Interviewer: Which surface does the binder cover?

Designer: A largely helical face, with neighbouring strands and loops, of an ArnR1-like winged helix-turn-helix domain-containing protein from Candidatus Nitrosocosmicus oleophilus. Every structure and outcome here is computed, not measured.

Interviewer: The target sequence is: MLLSLKEDLIVKILEISKEGIAKSKIFESLTYLSKSQINRTLAYIVDNRMLQFTEINLQYVTTDKGLSYLEDRYNQKL

The starting antibody Fv, numbered sequentially along each chain, is: VH: QVQLQQSGTELVMPGASVKMSCKASGYTSTDSFMHWVKQRPGQGLEWIGSILSEVDYISHNEKFKGKATLTVDESSSTAYMQLSSLTSEDSAVYFCSRRAYDGDAMEYWGQGTSVTVSS VL: DIVLTQSPAILSVSPGERVSFSCRASQNVGNFLHWYQQRTNESPRLIIKYASKLESGIPSRFSGSGSGTDFTLSINSVESEDIADYYCQQTDESPRTFGGGTKLELK

Predicted starting complex, target first:
Amino acid sequence: MLLSLKEDLIVKILEISKEGIAKSKIFESLTYLSKSQINRTLAYIVDNRMLQFTEINLQYVTTDKGLSYLEDRYNQKL
Amino acid sequence: QVQLQQSGTELVMPGASVKMSCKASGYTSTDSFMHWVKQRPGQGLEWIGSILSEVDYISHNEKFKGKATLTVDESSSTAYMQLSSLTSEDSAVYFCSRRAYDGDAMEYWGQGTSVTVSS
Amino acid sequence: DIVLTQSPAILSVSPGERVSFSCRASQNVGNFLHWYQQRTNESPRLIIKYASKLESGIPSRFSGSGSGTDFTLSINSVESEDIADYYCQQTDESPRTFGGGTKLELK
Repeated sequence: MLLSLKEDLIVKILEISKEGIAKSKIFESLTYLSKSQINRTLAYIVDNRMLQFTEINLQYVTTDKGLSYLEDRYNQKL
Repeated sequence: QVQLQQSGTELVMPGASVKMSCKASGYTSTDSFMHWVKQRPGQGLEWIGSILSEVDYISHNEKFKGKATLTVDESSSTAYMQLSSLTSEDSAVYFCSRRAYDGDAMEYWGQGTSVTVSS
Repeated sequence: DIVLTQSPAILSVSPGERVSFSCRASQNVGNFLHWYQQRTNESPRLIIKYASKLESGIPSRFSGSGSGTDFTLSINSVESEDIADYYCQQTDESPRTFGGGTKLELK
């Protein structure tokens, strides 16, 4: 997976998940990508603790680690 | 209720490969990350990697890239780890362990597979 | 890689005594530190998760405390069944790492 393309997808998912989002809404936001690619990226972000799934709401929420990742990426892209 | 049954002891020659299995049995509510852990005799624990096969996701400890290959057969609920180019440093007990998708801790452990690489 | 240093390597205590296990991380890991018990010839068993949360089915004599870099596992009254090796594990960053372990033995 190309580093910059993967990083852009990670950033987008973390951005739209800041206040909680259902998986179906993530897919709707990224219709230009395959479900397989989105699912694999979700597994990566969850495994690295940048995103968490909440059983109560059945939603993905960006963690503090995920927010730190976003800040680092914004600083580097300048 | 959930059990992880690992394959039996392996006695192997240096330079060979070995493939071990970890089969989930009993009820499980959801798929979860399967982890592999190495424990050399009289020593601590080392994380090898994790796999979530339904989405083709694998993560490795860099130390084990090229050494360990992780796969899953979803139809049989069996995870596999293959170790290649075996040396005496690979003699250890290898555990499989499950981690919930929304958790970090390793909640269920297999009984371990002992691998002995003859000298 | 985050290094977890457990001390001491061996704890020798009498039954009924309080014992504490130390785990120090080479960098701040928040509360993403977990404790496992491993009896001789057995698999590891989760006892404490997220520094202080007791796992279901684990006796209440076990407790955990700490955050950041310094963590403690305590048994407030050691029983013979507690004889085991104890490992801490961090899950804050990949690769997940374990401490070197502390062996608990009876005098």

What about heavy-chain D102S with light-chain G30D?

Designer: Asp102 lies against the target's Phe53 and Glu55, while Gly30 has no stable contact. The pair is predicted to be very helpful and becomes the current lead. Ser102 keeps both neighbours and hydrogen-bonds to Glu55; Asp30 finds no steady partner. Relieving repulsion between acids is the likely gain, though neither substitution is tested alone.

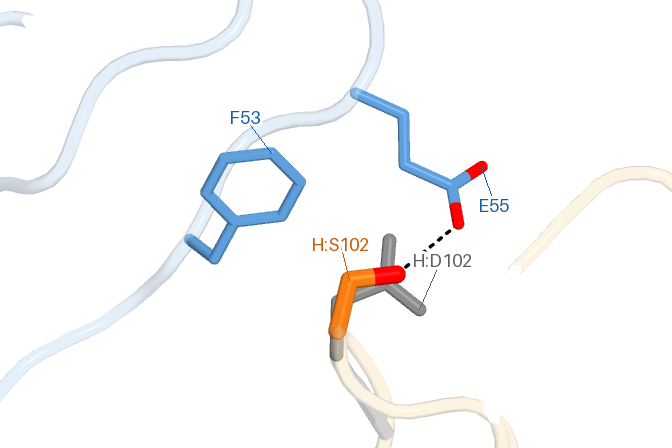
Heavy-chain D102S by Phe53 and Glu55, with the old side chain gray, the new one orange and target residues blue. In every panel, a dashed line is a polar contact in that particular model; only those that persist from model to model count as bonds in the text.

Interviewer: And heavy-chain T30Y/Y57F?

Designer: Thr30 grazes the target's Glu55. Tyr57 rests on its Ala43, Tyr44 and Asp47, hydrogen-bonding to the last. Together the substitutions are predicted to be very harmful, leaving no reliable binding mode. Phenylalanine lacks the hydroxyl for that bond, but the bulk added at 30 could also be responsible.

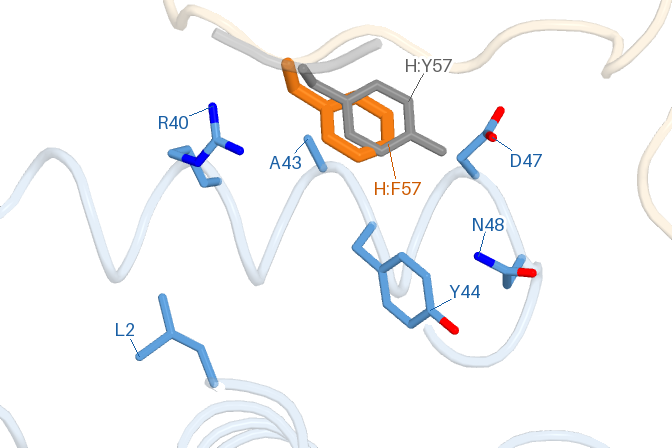
Heavy-chain Y57F near Ala43, Tyr44 and Asp47.

Interviewer: What does heavy-chain V55Y do?

Designer: Val55, in CDR-H2, touches the target's Asn39 and Arg40. Tyrosine is predicted to be helpful and joins the lead. It contacts Asn39 and Ala43 and hydrogen-bonds to Lys23, while heavy-chain Asp56 gains a salt bridge to Arg40. The larger ring probably covers this helix better.

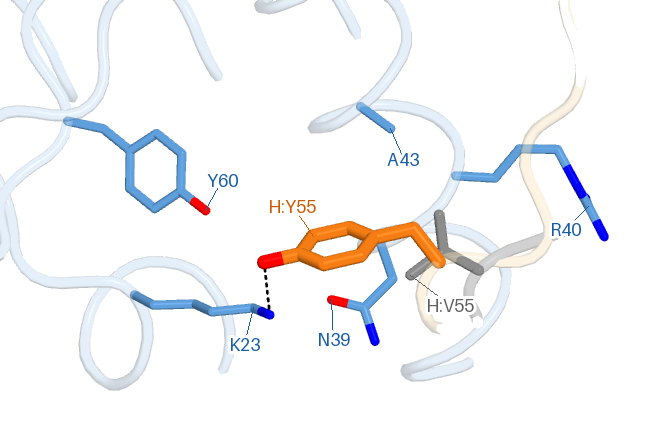
Heavy-chain V55Y among Lys23, Asn39, Arg40 and Ala43.

Interviewer: How about light-chain T91N?

Designer: Thr91 makes a backbone hydrogen bond with the target's Arg49. The swap is predicted to be harmless but no gain, so the lead stands. Asn91 keeps the bond, which presumably depends little on the side chain.

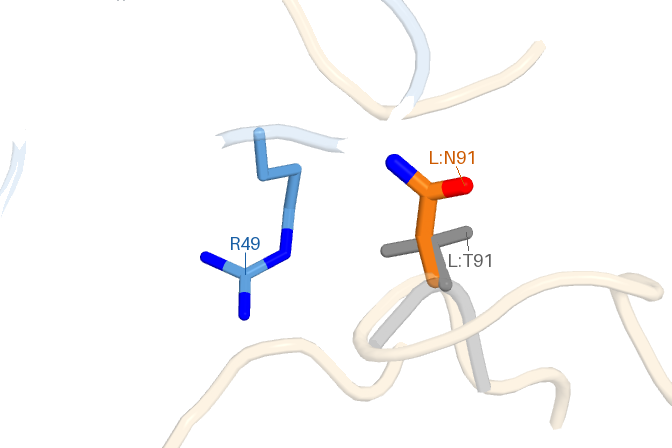
Light-chain T91N beside Arg49.

Interviewer: And heavy-chain S102I?

Designer: In the lead, Ser102 touches the target's Phe53 and hydrogen-bonds to Glu55 and, through backbone, Gln52. Isoleucine is predicted to be severely harmful. The complex becomes uncertain, plausibly because a branched, greasy side chain crowds the site and offers Glu55 no hydrogen bond.

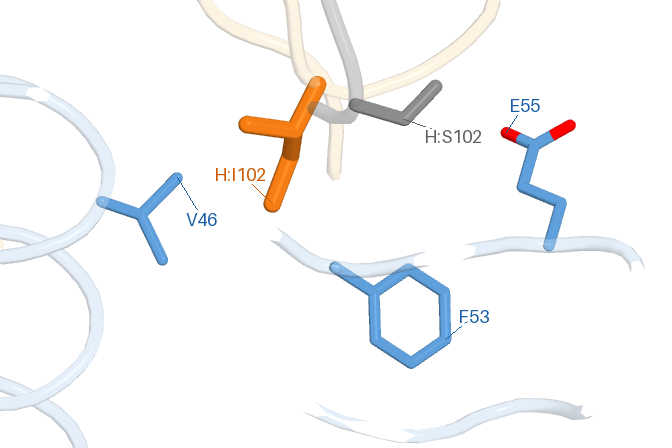
Heavy-chain S102I, overlaid on the lead's pose, near Phe53 and Glu55.

Interviewer: What happens with heavy-chain S50K?

Designer: Ser50 only brushes the target's Asp47. Although lysine could pair with that acid, it is predicted to be very harmful, and no dependable model emerges. It may be too long to fit, or repelled by the binder's arginines already at Asp47.

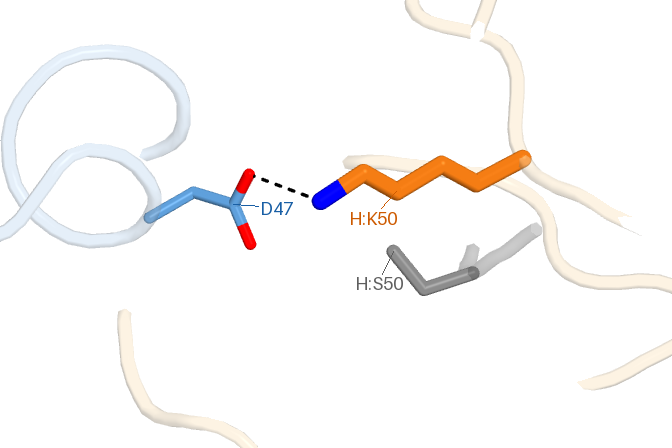
Heavy-chain S50K near Asp47.

Interviewer: And light-chain D92S?

Designer: Asp92, in CDR-L3, forms a salt bridge with the target's Arg49 and a backbone hydrogen bond with Lys65. The prediction is strongly harmful, with no trustworthy placement. Serine cannot make the salt bridge, which suggests this basic patch needs an acid.

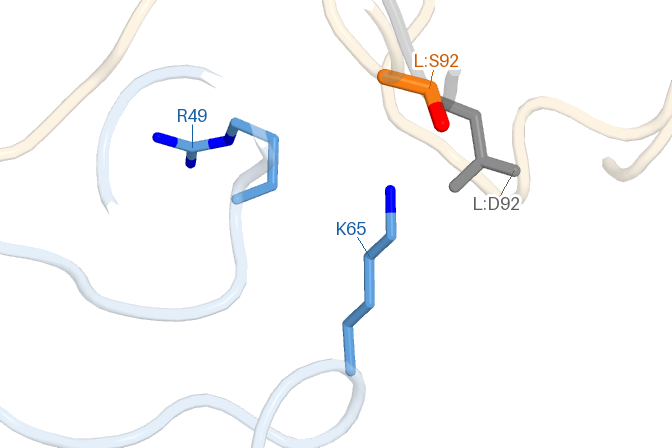
Light-chain D92S by Arg49 and Lys65.

Interviewer: What about heavy-chain Y55N/S102H?

Designer: Tyr55 meets the target's Lys23, Asn39 and Ala43; Ser102 meets Gln52, Phe53 and Glu55. This combination is predicted to be very harmful. Its binding mode is unresolved, and the lost ring at 55, the extra bulk at 102, or both could explain it.

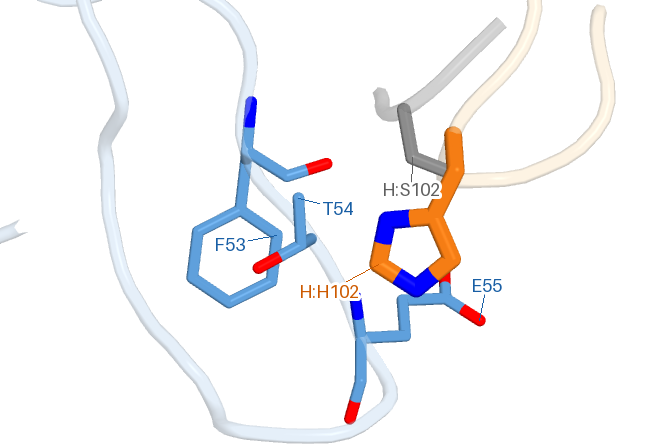
Heavy-chain S102H, overlaid on the lead's pose, beside Phe53 and Glu55.

Interviewer: And heavy-chain Y57I/D104K?

Designer: Tyr57 covers the target's Ala43, Tyr44 and Asp47, and Asp104 skims Arg49. The predicted effect is severely harmful, without a credible complex. Isoleucine gives up the ring and hydroxyl, while lysine brings positive charge near Arg49. Either might be the cause.

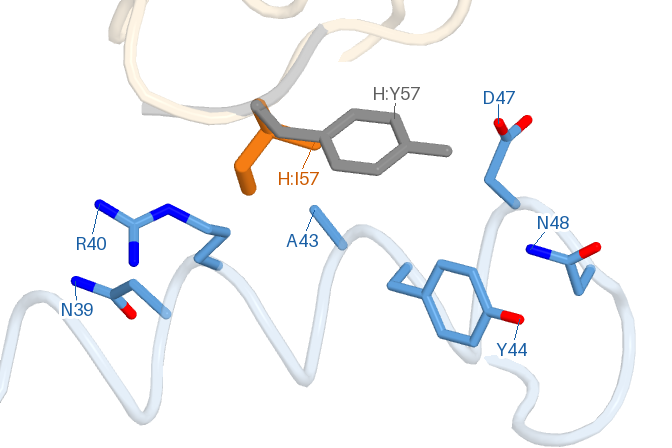
Heavy-chain Y57I, overlaid on the lead's pose, near Ala43, Tyr44 and Asp47.

Interviewer: How does heavy-chain S102G/A105I fare?

Designer: Ser102 bonds to the target's Glu55, while Ala105 has no lasting target contact. The pair is predicted to be very harmful, and the docking is unsettled. Glycine removes the hydroxyl and may loosen CDR-H3; isoleucine may crowd that loop. This round cannot separate them.

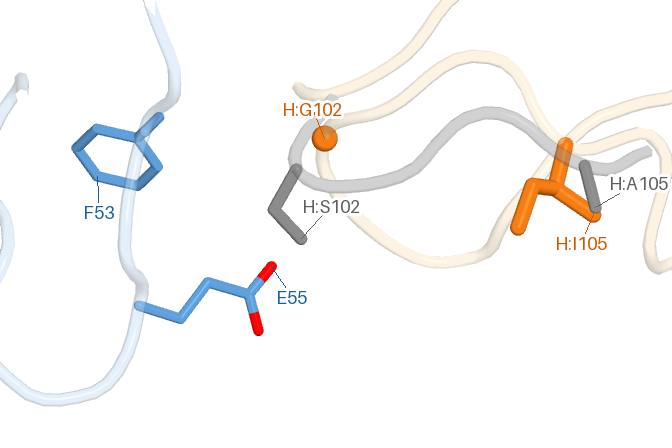
Heavy-chain S102G/A105I, overlaid on the lead's pose, with Phe53 and Glu55.

Interviewer: And heavy-chain R99Q?

Designer: Arg99, in CDR-H3, forms a salt bridge with the target's Asp47. Glutamine is predicted to be helpful, and this design becomes the current lead. Gln99 has no steady target contact, so contacts do not explain the gain. Asp47 still has light-chain Arg96, and a second arginine may be surplus.

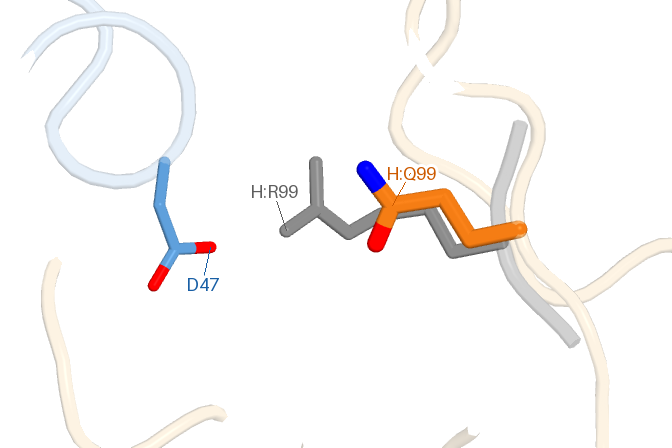
Heavy-chain R99Q near Asp47.

Interviewer: What of heavy-chain A105D?

Designer: Ala105 makes no regular contact with the target. Aspartate there is predicted to be very harmful, leaving the placement in doubt. Target contacts give no explanation; perhaps a side chain larger than alanine disturbs the shape of CDR-H3.

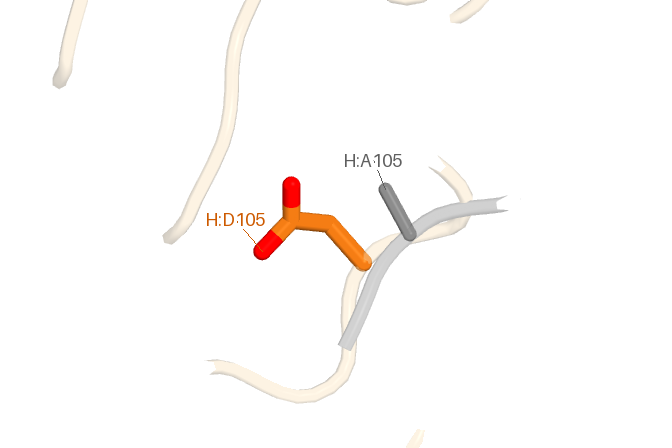
Heavy-chain A105D, with no target residue close enough to draw.

Interviewer: And light-chain F32Y?

Designer: Phe32, in CDR-L1, lies against the target's Arg49. Tyrosine is predicted to be harmless, essentially a tie, and is not kept. It preserves the contact and adds a hydrogen bond to Arg49, so the ring probably supplies what matters.

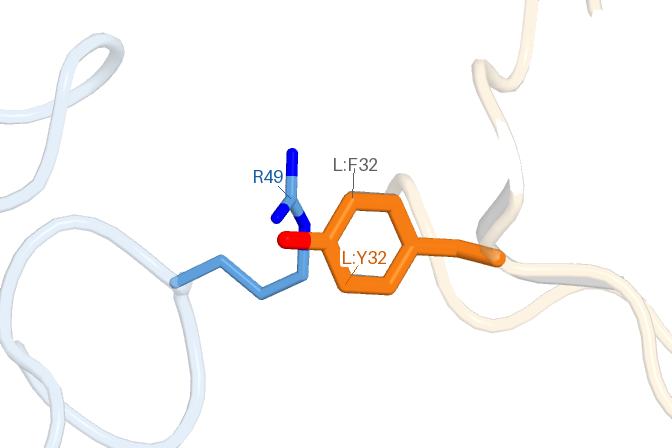
Light-chain F32Y against Arg49.

Interviewer: What does heavy-chain Y101N do?

Designer: Tyr101 nestles against the target's Val46, Phe53 and Tyr60, hydrogen-bonding to Tyr60. Replacing it is predicted to be severely harmful. No convincing complex remains, probably because small, polar asparagine cannot fill this hydrophobic patch.

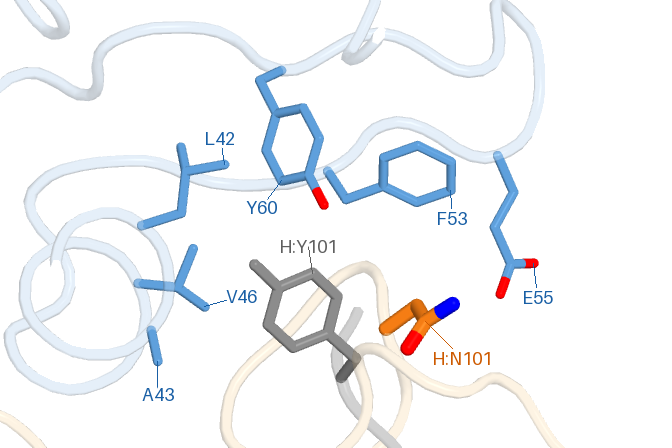
Heavy-chain Y101N among Val46, Phe53 and Tyr60.

Interviewer: And heavy-chain Y57V with light-chain F32E?

Designer: Tyr57 sits on the target's Ala43, Tyr44 and Asp47, and Phe32 on Arg49. The result is predicted to be very harmful, with no dependable arrangement. Both rings go at once, so blame is uncertain, but an acid offered to Arg49 does not rescue the pair.

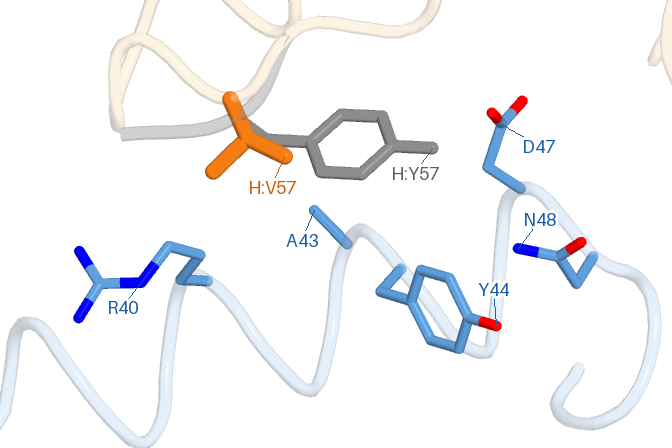
Heavy-chain Y57V, overlaid on the lead's pose, near Ala43, Tyr44 and Asp47.

Interviewer: How about heavy-chain Y55F with light-chain F32Y?

Designer: Tyr55 touches the target's Lys23, Asn39 and Ala43, hydrogen-bonding to Lys23 and, backbone to backbone, Arg40. Phe32 touches Arg49. The pair is predicted to be harmless, and the lead is unchanged. Phe55 loses the Lys23 bond but keeps the rest and reaches Leu42, while Tyr32 again bonds to Arg49. Since F32Y alone is neutral, the hydroxyl at 55 seems dispensable.

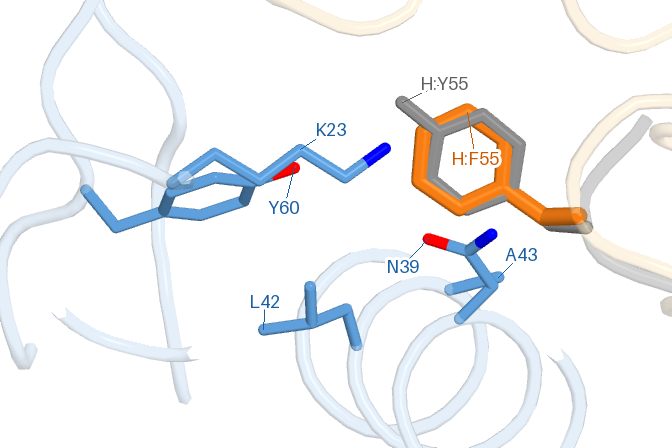
Heavy-chain Y55F among Lys23, Asn39, Leu42 and Ala43.

Interviewer: And light-chain F32Y/S94A?

Designer: Phe32 leans on the target's Arg49; Ser94 has no consistent partner. The prediction is harmless but no better, so neither is adopted. Tyr32 adds its Arg49 bond and Ala94 just grazes Asn48, apparently too little to matter.

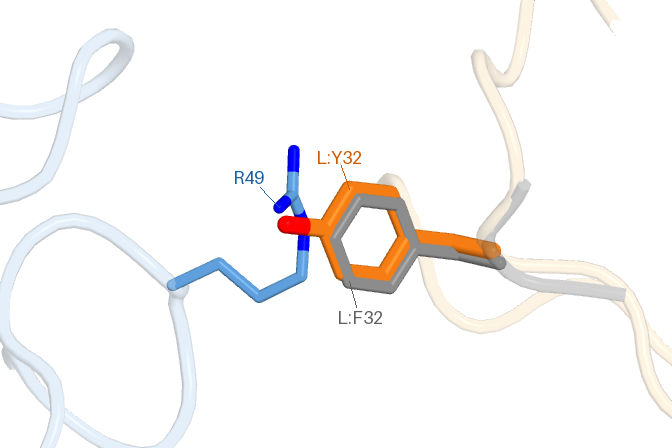
Light-chain F32Y beside Arg49.

Interviewer: What about light-chain E93T/S94A?

Designer: Glu93 lightly touches the target's Lys65, and Ser94 has no steady contact. These are predicted to be harmless, leaving the lead in place. Thr93 still skims Lys65 and Ala94 brushes Asn48, so both positions look peripheral.

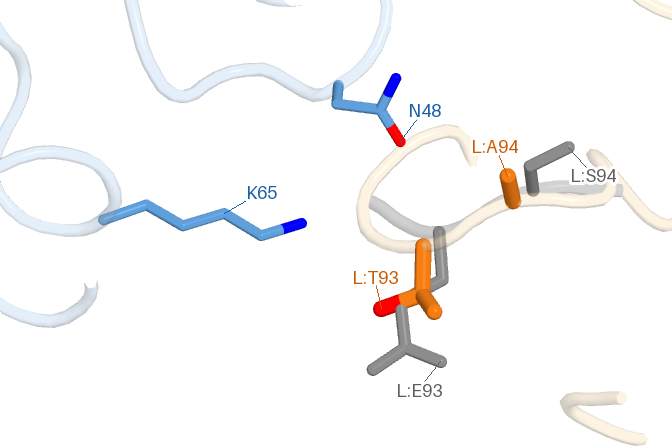
Light-chain E93T/S94A near Asn48 and Lys65.

Interviewer: Which design is best overall?

Designer: The one carrying heavy-chain V55Y/R99Q/D102S and light-chain G30D. It is predicted to bind far better than the start, with a confidently modelled interface.

Its sequence is: VH: QVQLQQSGTELVMPGASVKMSCKASGYTSTDSFMHWVKQRPGQGLEWIGSILSEYDYISHNEKFKGKATLTVDESSSTAYMQLSSLTSEDSAVYFCSRQAYSGDAMEYWGQGTSVTVSS VL: DIVLTQSPAILSVSPGERVSFSCRASQNVDNFLHWYQQRTNESPRLIIKYASKLESGIPSRFSGSGSGTDFTLSINSVESEDIADYYCQQTDESPRTFGGGTKLELK

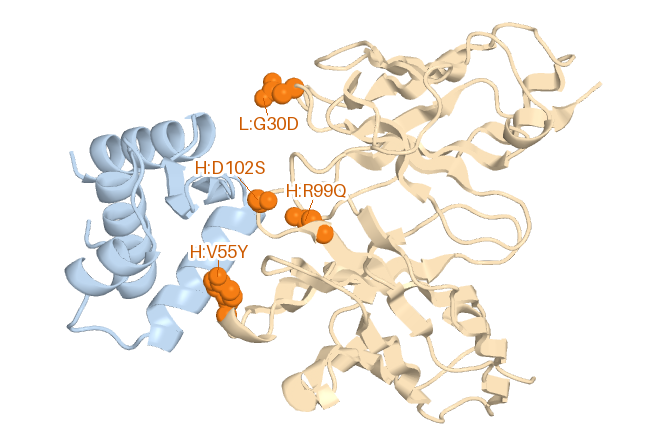
The final complex, with the target pale blue, the binder pale orange and side chains that differ from the start as orange spheres.

Interviewer: So what does this target want from a binder?

Designer: On the heavy chain, the predictions favor tyrosine at 101 against the target's Val46, Phe53 and Tyr60, a small hydrogen-bonding serine at 102 beside Glu55, and an aromatic ring at 55 over Asn39 and Ala43, with Asp56 reaching Arg40. They favor glutamine over arginine at 99. Tyr57 at the target's Asp47 looks worth keeping, though it is only ever replaced alongside another substitution.

On the light chain, they favor aspartate at 92 and a ring at 32, both meeting the target's Arg49, and the best design retains Arg96 opposite Asp47. Positions 91, 93 and 94 tolerate the modest changes tried.

They disfavor losing light-chain Asp92 and, on the heavy chain, shrinking Tyr101, putting an acid or a bulky residue at 102, or placing lysine at 50 or aspartate at 105. An extra hydrogen bond or salt bridge does not by itself improve predicted binding.